Designing a nanobody against a bacterial restriction endonuclease subunit S

The target was restriction endonuclease subunit S from bacteria, possibly a single domain of it.

Target sequence: MQFNKIKLKDIADINMGQSPSGNSYNNNGRGIPFLQGNKTFGFLYPTIDTWTTEPKKIGKKNSVLMSVRAPVGDLNIANKDICIGRGLCSIEMKNGNNQYLYYLLKNSIKKIKMKSTGTVFESINRKELENIEILDFDKSQQKKISKVLFDIDKKIELNIQTNDNLLYNVA

Starting nanobody, numbered sequentially like the target: QVQLQESGGGLVQAGGSLRLSCAASGSTVSSYGITWYRQAPGKQREWVATMTKKGKPFYASSVEGRFTLSRDNAKNTVYLQMNSLKPEDTAVYYCNLVRNKVDYWGQGTQVTVSS

In silico complex, binder last:
């Protein structure tokens, strides 16, 4: 088994968010789902409470969303096309395996936070994101890693949704 | 008063093309964004594409590369060119304009794509 240390920009495309005008926001489902930051991130997928009629940047369905302003490094998977504000970026794997990308980033950010003892990590810009060091496995290993982890996390997500539905119906 | 009228829907075979029109009166399409939504039976209304007031188009990932927005200011009309149509594109298509926080909707136009 071989893996190489490479930079995130070598395997992924990074789309830094840009907030629409504040007067274009609404809570009535008008326009496109909008996330300013990680406020409504869930276990795997965000919930949407805000929309915009004047999008600037869109994270595609199935891309990995990452918070880039306090806190840095929270991750979710876009379950729809979502306009992303200044507190987020969206990241897509060049080979299309965004499930693997999610777990790769989870591990890489964990390592960065462990090295940051005593330093406040308030924001991360595109250049810093591009230069994150990652471990790159071949395509076969990527599929094996992502399948196992994602199957487990999907079961957890389904259990969370089932429990939320039961609590809503009882209340 | 602002009124929107969709047209151009119909029945088409998979792989075919249709062009939808959203004609506005009582407001100019160049002053406000125009959004297309679609709603299939038994499903929630789904965002398809937005032409911002600055004329910049955005597309849902399900239609990107197949659908194209354009605007004709002289006719006060936004067009949705739909190419490579699939059965899952079958829906009623609505255009929407928001002016001063008020929604204006057309009546919708049916698009049916047969296999």
């Amino acid at each position: 088994m071989q893996f190489n240390k490479i930079k995130l920009k070598d395997i992924a495309d990074i789309n830094m968010g840009q907030s629409p005008s504040g007067n274009s926001y609404n809570n009535n489902g008008r326009g496109i789902p909008f996330l300013q930051g990680n406020k409504t991130f869930g276990f795997l997928y965000p919930t949407i409470d805000t929309w915009t009629t004047e999008p600037k940047k869109i994270g595609k369905k199935n891309s990995v969303l990452m918070s880039v302003r306090a806190p840095v490094g929270d991750l979710n998977i876009a379950n729809k096309d979502i306009c992303i504000g200044r507190g987020l970026c969206s990241i897509e794997m060049k080979n299309g395996n965004n499930q693997y990308l999610y777990y790769l980033l989870k591990n890489s950010i964990k390592k960065i936070k462990m090295k940051s003892t005593g330093t406040v990590f308030e924001s991360i810009n595109r250049k810093e994101l591009e230069n994150i060091e990652i471990l790159d496995f071949d395509k076969s290993q990527q599929k094996k890693i992502s399948k196992v982890l994602f199957d487990i996390d999907k079961k957890i997500e389904l259990n969370i949704q089932t429990n939320d539905n039961l609590l809503y119906n009882v209340a | 008063q602002v009124q929107l009228q969709e047209s151009g829907g119909g029945l088409v075979q998979a792989g075919g093309s249709l062009r939808l029109s959203c004609a506005a009166s009582g407001s100019t399409v160049s002053s406000y964004g125009i959004t297309w939504y679609r709603q299939a039976p038994g499903k929630q209304r789904e965002w398809v594409a937005t032409m911002t007031k600055k004329g910049k188009p955005f597309y849902a990932s399900s239609v990107e590369g197949r659908f194209t927005l354009s605007r004709d200011n002289a006719k006060n009309t936004v067009y949705l060119q739909m190419n490579s149509l699939k059965p899952e594109d079958t829906a009623v298509y609505y255009c929407n304009l928001v002016r001063n926080k008020v929604d204006y909707w057309g009546q919708g136009t049916q698009v049916t794509v047969s296999s």

Nothing was measured in a laboratory; every structure and every effect on binding was a computed prediction.

After Thr52→His, the binder was predicted to hold the target far more loosely than the starting design did. The threonine, in CDR2, had only grazed target Pro55, and with histidine the complex could not be modelled reliably. The ring may have been too bulky for the site. The starting design remained the running best.

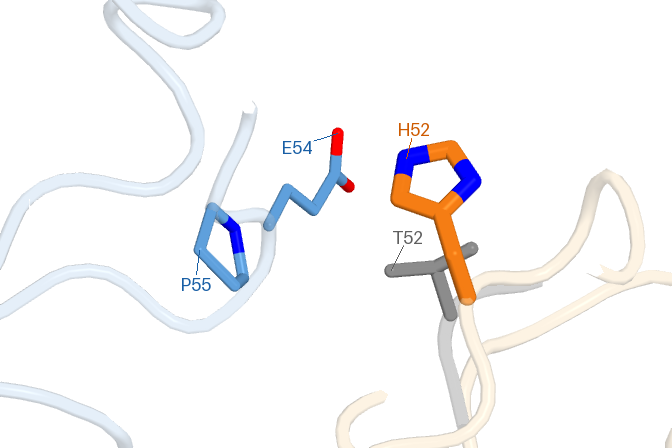
Thr52→His near target Glu54 and Pro55, with the old side chain in gray, the new one in orange and target residues in blue. Here and below, any dashes link polar atoms that lie close in one sampled model; only those that persist from model to model count as bonds in the text.

Modelling Thr50→Asp/Phe58→Trp suggested much poorer binding. In CDR2, Thr50 had lightly touched target Ile32, Thr53 and Pro55, while Phe58 had rested against target Pro55, Lys56 and Ile58. The variant found no convincing placement. A charge beside nonpolar groups or an oversized ring could each have been responsible, and both mutations were dropped.

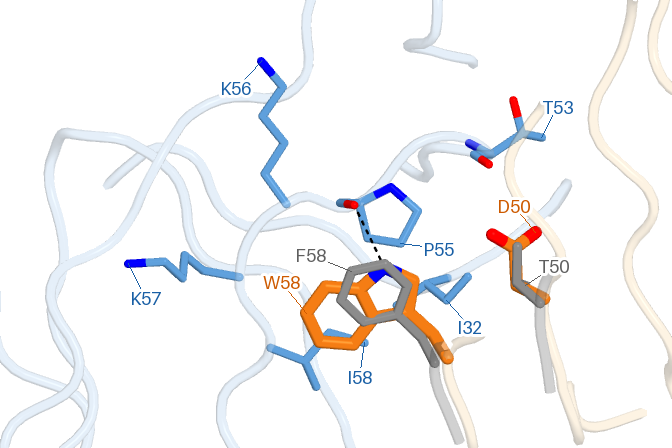
Thr50→Asp/Phe58→Trp with target Ile32, Thr53 and Pro55 through Ile58.

As far as predicted binding went, Thr52→Val/Asp103→Gln was highly detrimental. Binder Thr52 had made only its glancing contact with target Pro55, whereas Asp103, in CDR3, had lain against target Arg30 and formed a salt bridge with it. No dependable complex emerged. Neutral glutamine cannot make that ion pair, a plausible cost, but valine also removed the hydroxyl at position 52, so the blame could not be assigned.

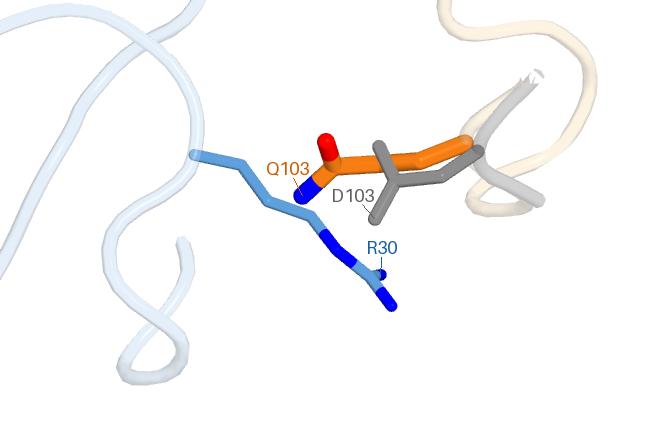
Asp103→Gln beside target Arg30, with the variant laid onto the earlier design's pose.

Computed against the running best, Lys53→Thr/Val102→Ala came out positive for binding. In CDR2, Lys53 had formed a salt bridge with target Glu54. Threonine instead packed against that glutamate and hydrogen-bonded to it through both backbone and side chain. Binder position 102, in CDR3, had no lasting contact before or after. Close polar contacts may have been worth more than an ion pair on a flexible side chain, though neither mutation was tested alone. Both were carried forward in the new running best.

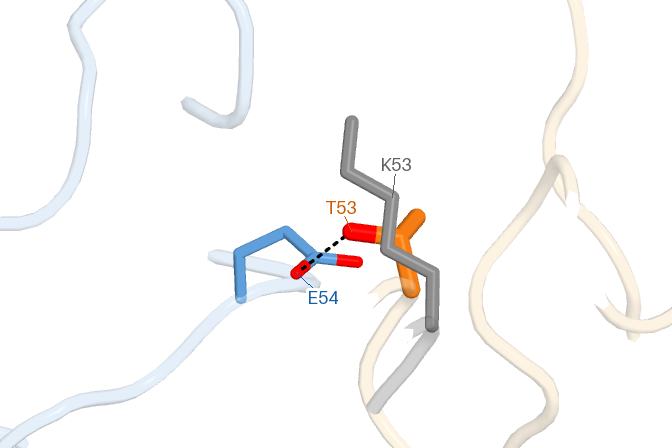
Lys53→Thr beside target Glu54.

After Gly33→Ser, the binder was expected to grip the target more tightly than the running best did. The glycine, in CDR1, had just brushed target Glu54. Serine settled against target Thr53 and hydrogen-bonded to its backbone. A small hydroxyl-bearing side chain probably filled space that glycine had left empty while giving the target backbone a polar partner. This variant became the running best.

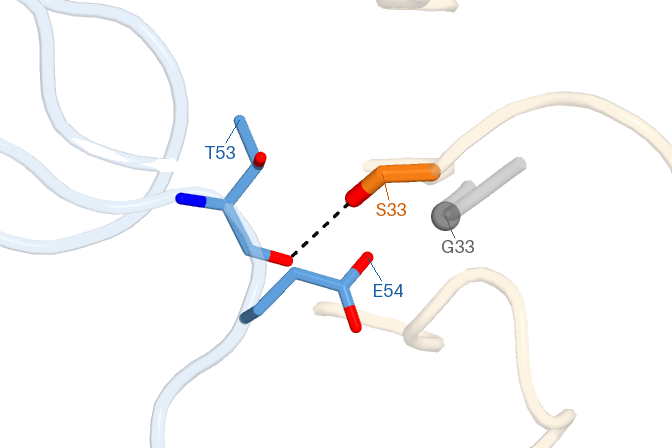
Gly33→Ser with target Thr53 and Glu54.

The prediction for Thr52→Gln/Ala102→Thr pointed to much poorer binding. In the running best, Thr52 packed against target Glu54. Glutamine kept that contact and added a hydrogen bond to the backbone of target Pro55, while binder position 102 stayed disengaged. In the framework, Tyr37 gained packing on target Gly31 but lost its bond to the backbone of target Gly29, and Trp47 came away from target Asp81. The new local bond seemed to come at the expense of the wider fit.

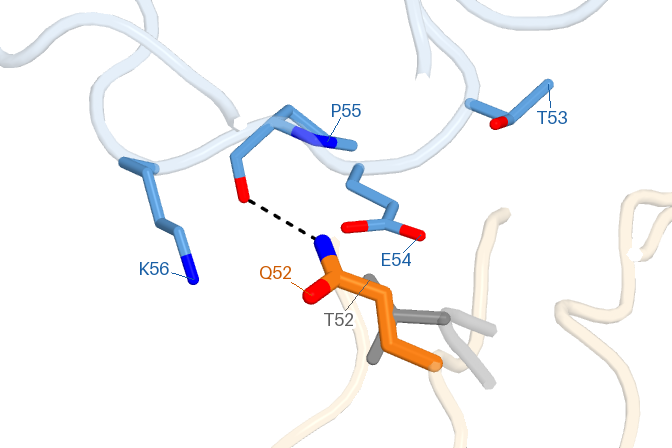
Thr52→Gln with target Thr53, Glu54, Pro55 and Lys56.

For modelled binding, Thr35→Pro was detrimental. This CDR1 threonine had only skimmed target Gly31, and proline made no consistent contact. Binder Tyr37 also lost its hydrogen bond to the backbone of target Gly29, and binder Trp105 no longer leaned on target Arg30. Proline restricts the backbone and lacks an amide hydrogen, so it may have distorted the strand leading to Tyr37. Threonine was retained.

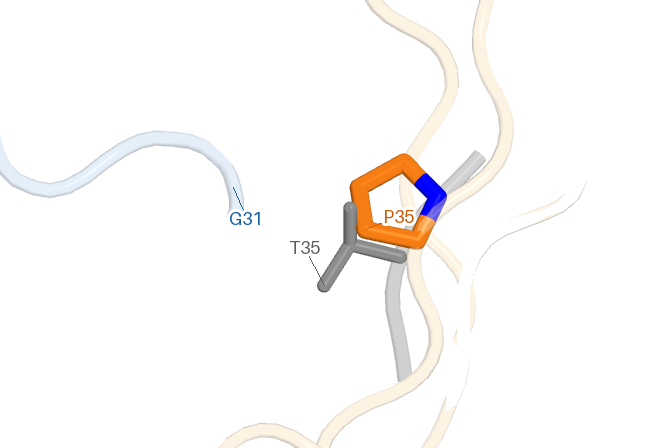
Thr35→Pro near target Gly31.

Set against the running best, Ser33→Arg was computed to be strongly negative for binding. Serine had supplied packing and a hydrogen bond at target Thr53, and with arginine the binder could not be placed with confidence. A site so close to the target backbone probably had no room for a long, charged side chain.

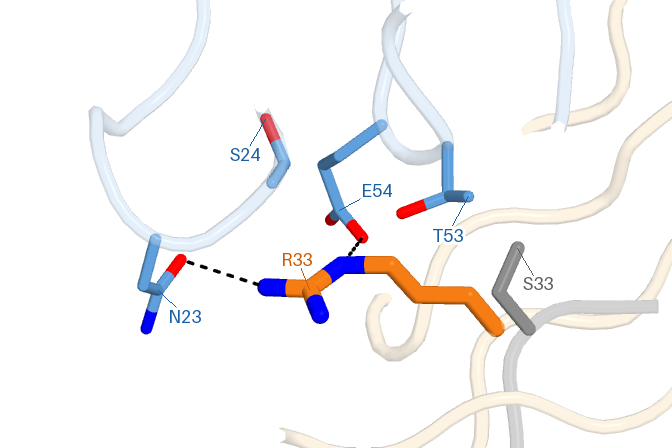
Ser33→Arg with target Asn23, Ser24, Thr53 and Glu54.

After Thr53→Val, the binder was predicted to hold on about as tightly as the running best. Valine has nearly the shape of threonine but no hydroxyl. It lost the side-chain hydrogen bond to target Glu54 and kept both the backbone bond and the packing. Binder Ser33 picked up a hydrogen bond to the same glutamate, which may have compensated. The running best kept its threonine.

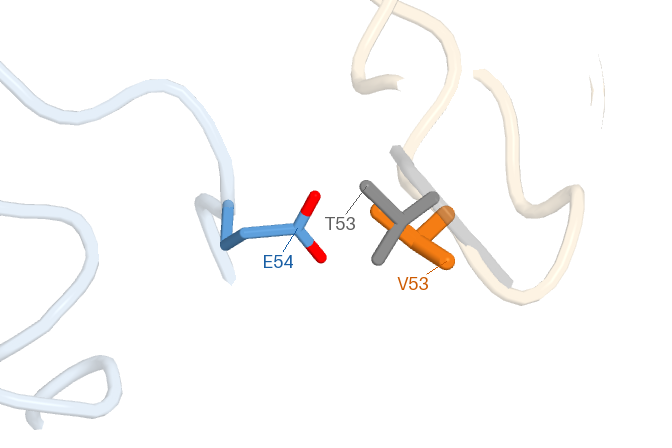
Binder Thr53→Val beside target Glu54.

Modelling Thr28→Pro suggested essentially unchanged binding. Neither residue at this CDR1 position made sustained contact with the target. Unlike position 35, this part of the binder apparently tolerated a rigid backbone, but the mutation offered no advantage and was not kept.

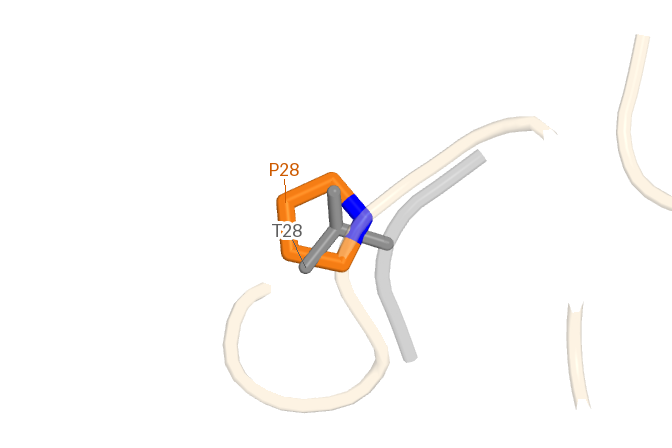
Thr28→Pro, with no target residue near enough to be drawn.

In terms of predicted binding, Thr52→Lys was severely detrimental. Like glutamine, lysine preserved the packing on target Glu54 and reached the backbone of target Pro55 with a hydrogen bond. Next door, however, binder Thr53 lost its backbone and side-chain bonds to target Glu54. The longer residue probably displaced the CDR2 loop, and placing a positive charge near the glutamate produced no salt bridge in return.

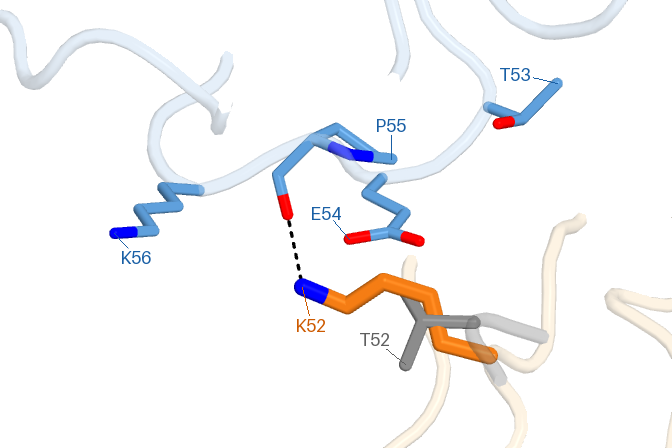
Thr52→Lys with target Thr53, Glu54, Pro55 and Lys56.

Computed against the running best, Thr35→Arg was strongly negative for binding. The threonine's faint contact with target Gly31 gave way to a complex too uncertain to interpret. Crowding, or repulsion from target Arg30, was a possible cause. A light contact did not necessarily mean there was spare room.

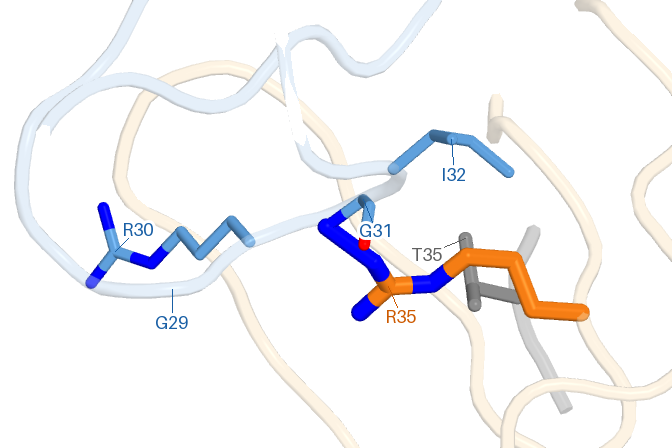
Thr35→Arg with target Gly29, Arg30, Gly31 and Ile32.

After Phe58→Ala/Val98→Thr, the modelled binder held the target far more loosely than the running best did. The phenyl ring had covered target Pro55, Lys56 and Ile58, whereas alanine scarcely reached the proline and isoleucine. In CDR3, Val98 had packed against target Arg30 and Thr53, and threonine kept only the arginine contact. Both mutations removed nonpolar surface, the likely cause, though their shares could not be separated.

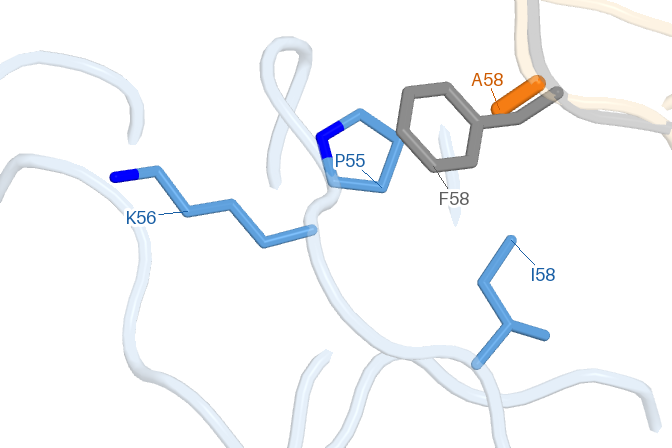
Phe58→Ala with target Pro55, Lys56 and Ile58.

The calculation for Thr52→Leu/Val98→Tyr indicated much poorer binding. Leucine still lay against target Glu54, and tyrosine kept the contact with target Thr53 but gave up target Arg30. Binder Ser33 and Tyr37 lost their hydrogen bonds to the target backbone at Thr53 and Gly29, respectively. Added bulk at either site may have held the surfaces apart.

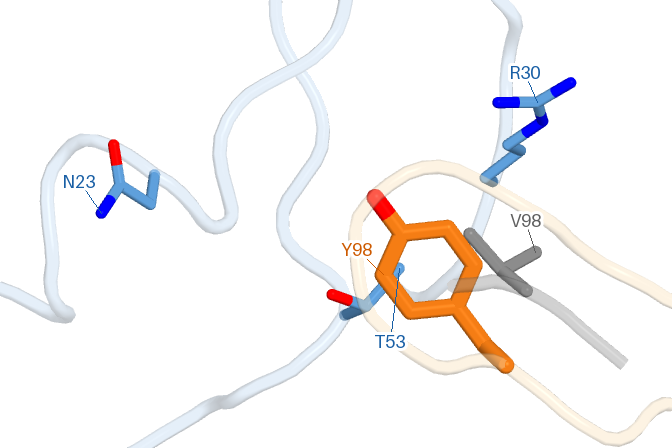
Val98→Tyr with target Asn23, Arg30 and Thr53.

As far as expected binding went, Ser33→Gln/Thr52→Tyr was very damaging. The serine had bonded to the backbone of target Thr53, and the threonine had rested on the adjacent Glu54. With both enlarged, no trustworthy arrangement was found, which was consistent with crowding along this target loop but did not establish it.

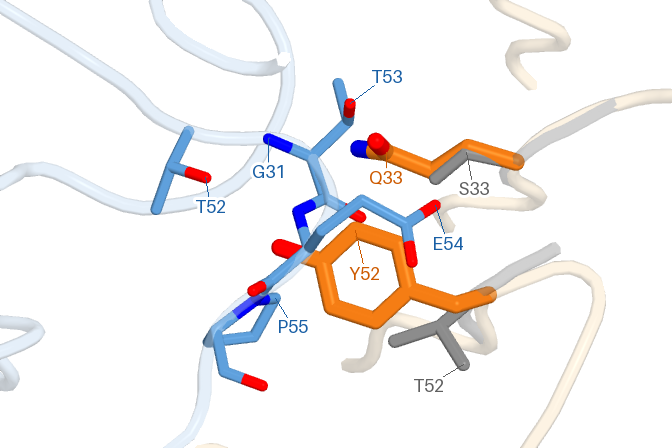
Ser33→Gln/Thr52→Tyr laid onto the earlier design's pose, with target Gly31 and Thr52 through Pro55.

Compared with the running best, Thr53→Lys/Pro57→Thr left computed binding about level and was not adopted. The restored lysine kept the backbone hydrogen bond and packing with target Glu54, without its original salt bridge. Threonine's side-chain bond disappeared, and binder Ser33 again bonded to the glutamate. Position 57, in CDR2, had no stable contact either way. Threonine at binder position 53 thus appeared dispensable, at least with Ser33 present.

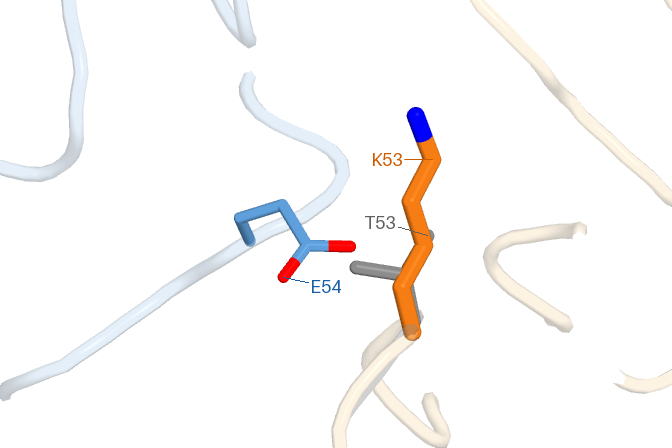
Binder Thr53→Lys beside target Glu54.

After Ser33→Gln/Asp103→Glu, the predicted hold on the target was far looser than that of the running best. Glutamine kept serine's contacts with target Thr53 and added a bond to the backbone of target Glu54, while glutamate preserved the packing and salt bridge with target Arg30. Yet binder Tyr37 lost its bond to target Gly29, and the backbone of binder Thr53 lost its bond to target Glu54. One or both longer side chains probably reached their partners by shifting the rest of the binder.

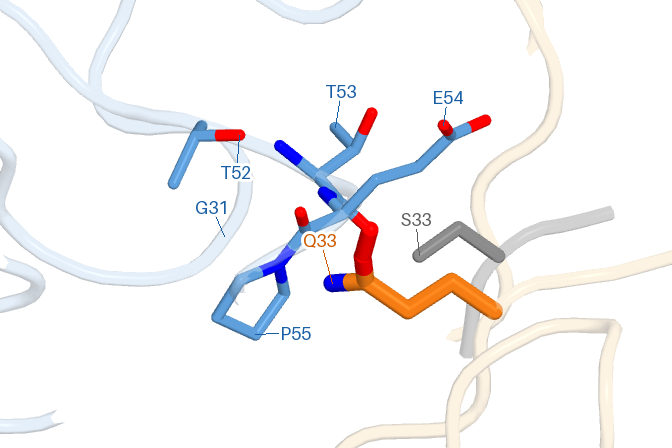
Ser33→Gln with target Gly31 and Thr52 through Pro55.

Modelling Thr52→Arg/Val98→His suggested much weaker binding. Arginine exchanged packing on target Glu54 for marginal contacts with target Glu54, Pro55 and Lys56. Histidine stayed against target Thr53 and hydrogen-bonded to target Glu54, but left target Arg30. The bond from binder Ser33 to the target backbone vanished, as did that from the backbone of binder Thr53 to target Glu54. Larger residues again seemed to spoil a close fit.

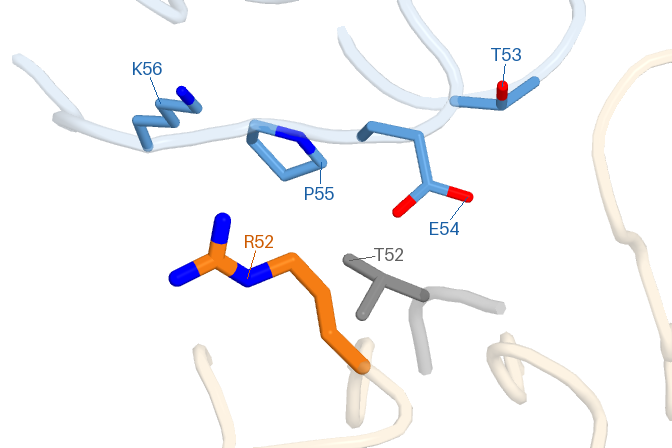
Thr52→Arg with target Thr53, Glu54, Pro55 and Lys56.

The best design overall carried Gly33→Ser/Lys53→Thr/Val102→Ala. It was predicted to bind far better than the starting nanobody, and its interface was modelled with confidence.

Final sequence: QVQLQESGGGLVQAGGSLRLSCAASGSTVSSYSITWYRQAPGKQREWVATMTTKGKPFYASSVEGRFTLSRDNAKNTVYLQMNSLKPEDTAVYYCNLVRNKADYWGQGTQVTVSS

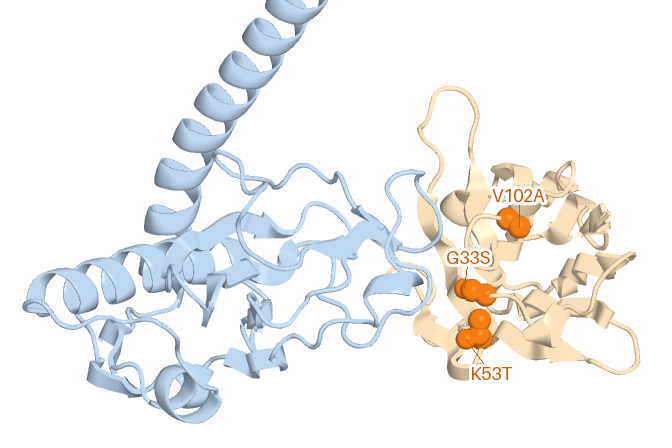
The whole final complex, with the target in pale blue, the binder in pale orange and the side chains of Gly33→Ser/Lys53→Thr/Val102→Ala as orange spheres.

Taken together, the predictions favored compact binder residues against the target loop at Thr53 and Glu54. Serine at binder position 33, the only gain traced to a single mutation, offered a hydroxyl to the target backbone with little bulk. Threonine was preferred at binder position 52, where every variant with a replacement fared much worse, although only histidine and lysine were tested alone. Binder position 53 accepted threonine, valine or lysine, with the backbone bond and packing to target Glu54 preserved in each case.

Around these, the predictions favored keeping the binder's aromatic Phe58 over target Pro55, Lys56 and Ile58, its small nonpolar Val98 against target Arg30 and Thr53, and its short acidic Asp103 paired with target Arg30, though each was changed only alongside another mutation. Unmutated framework residues completed the interface: Tyr37 bonded to the backbone of target Gly29 and Gly31, Trp47 lay on target Ile32 and Asp81, Ser61 met target Lys60 and Asp81, and Trp105 rested on target Arg30. Binder Arg45 sat near the like charge of target Arg30, but no variant that lost this contact improved. The predictions disfavored long or bulky side chains at binder positions 33 and 52, proline or arginine at 35, and new hydrogen bonds gained at the cost of established ones.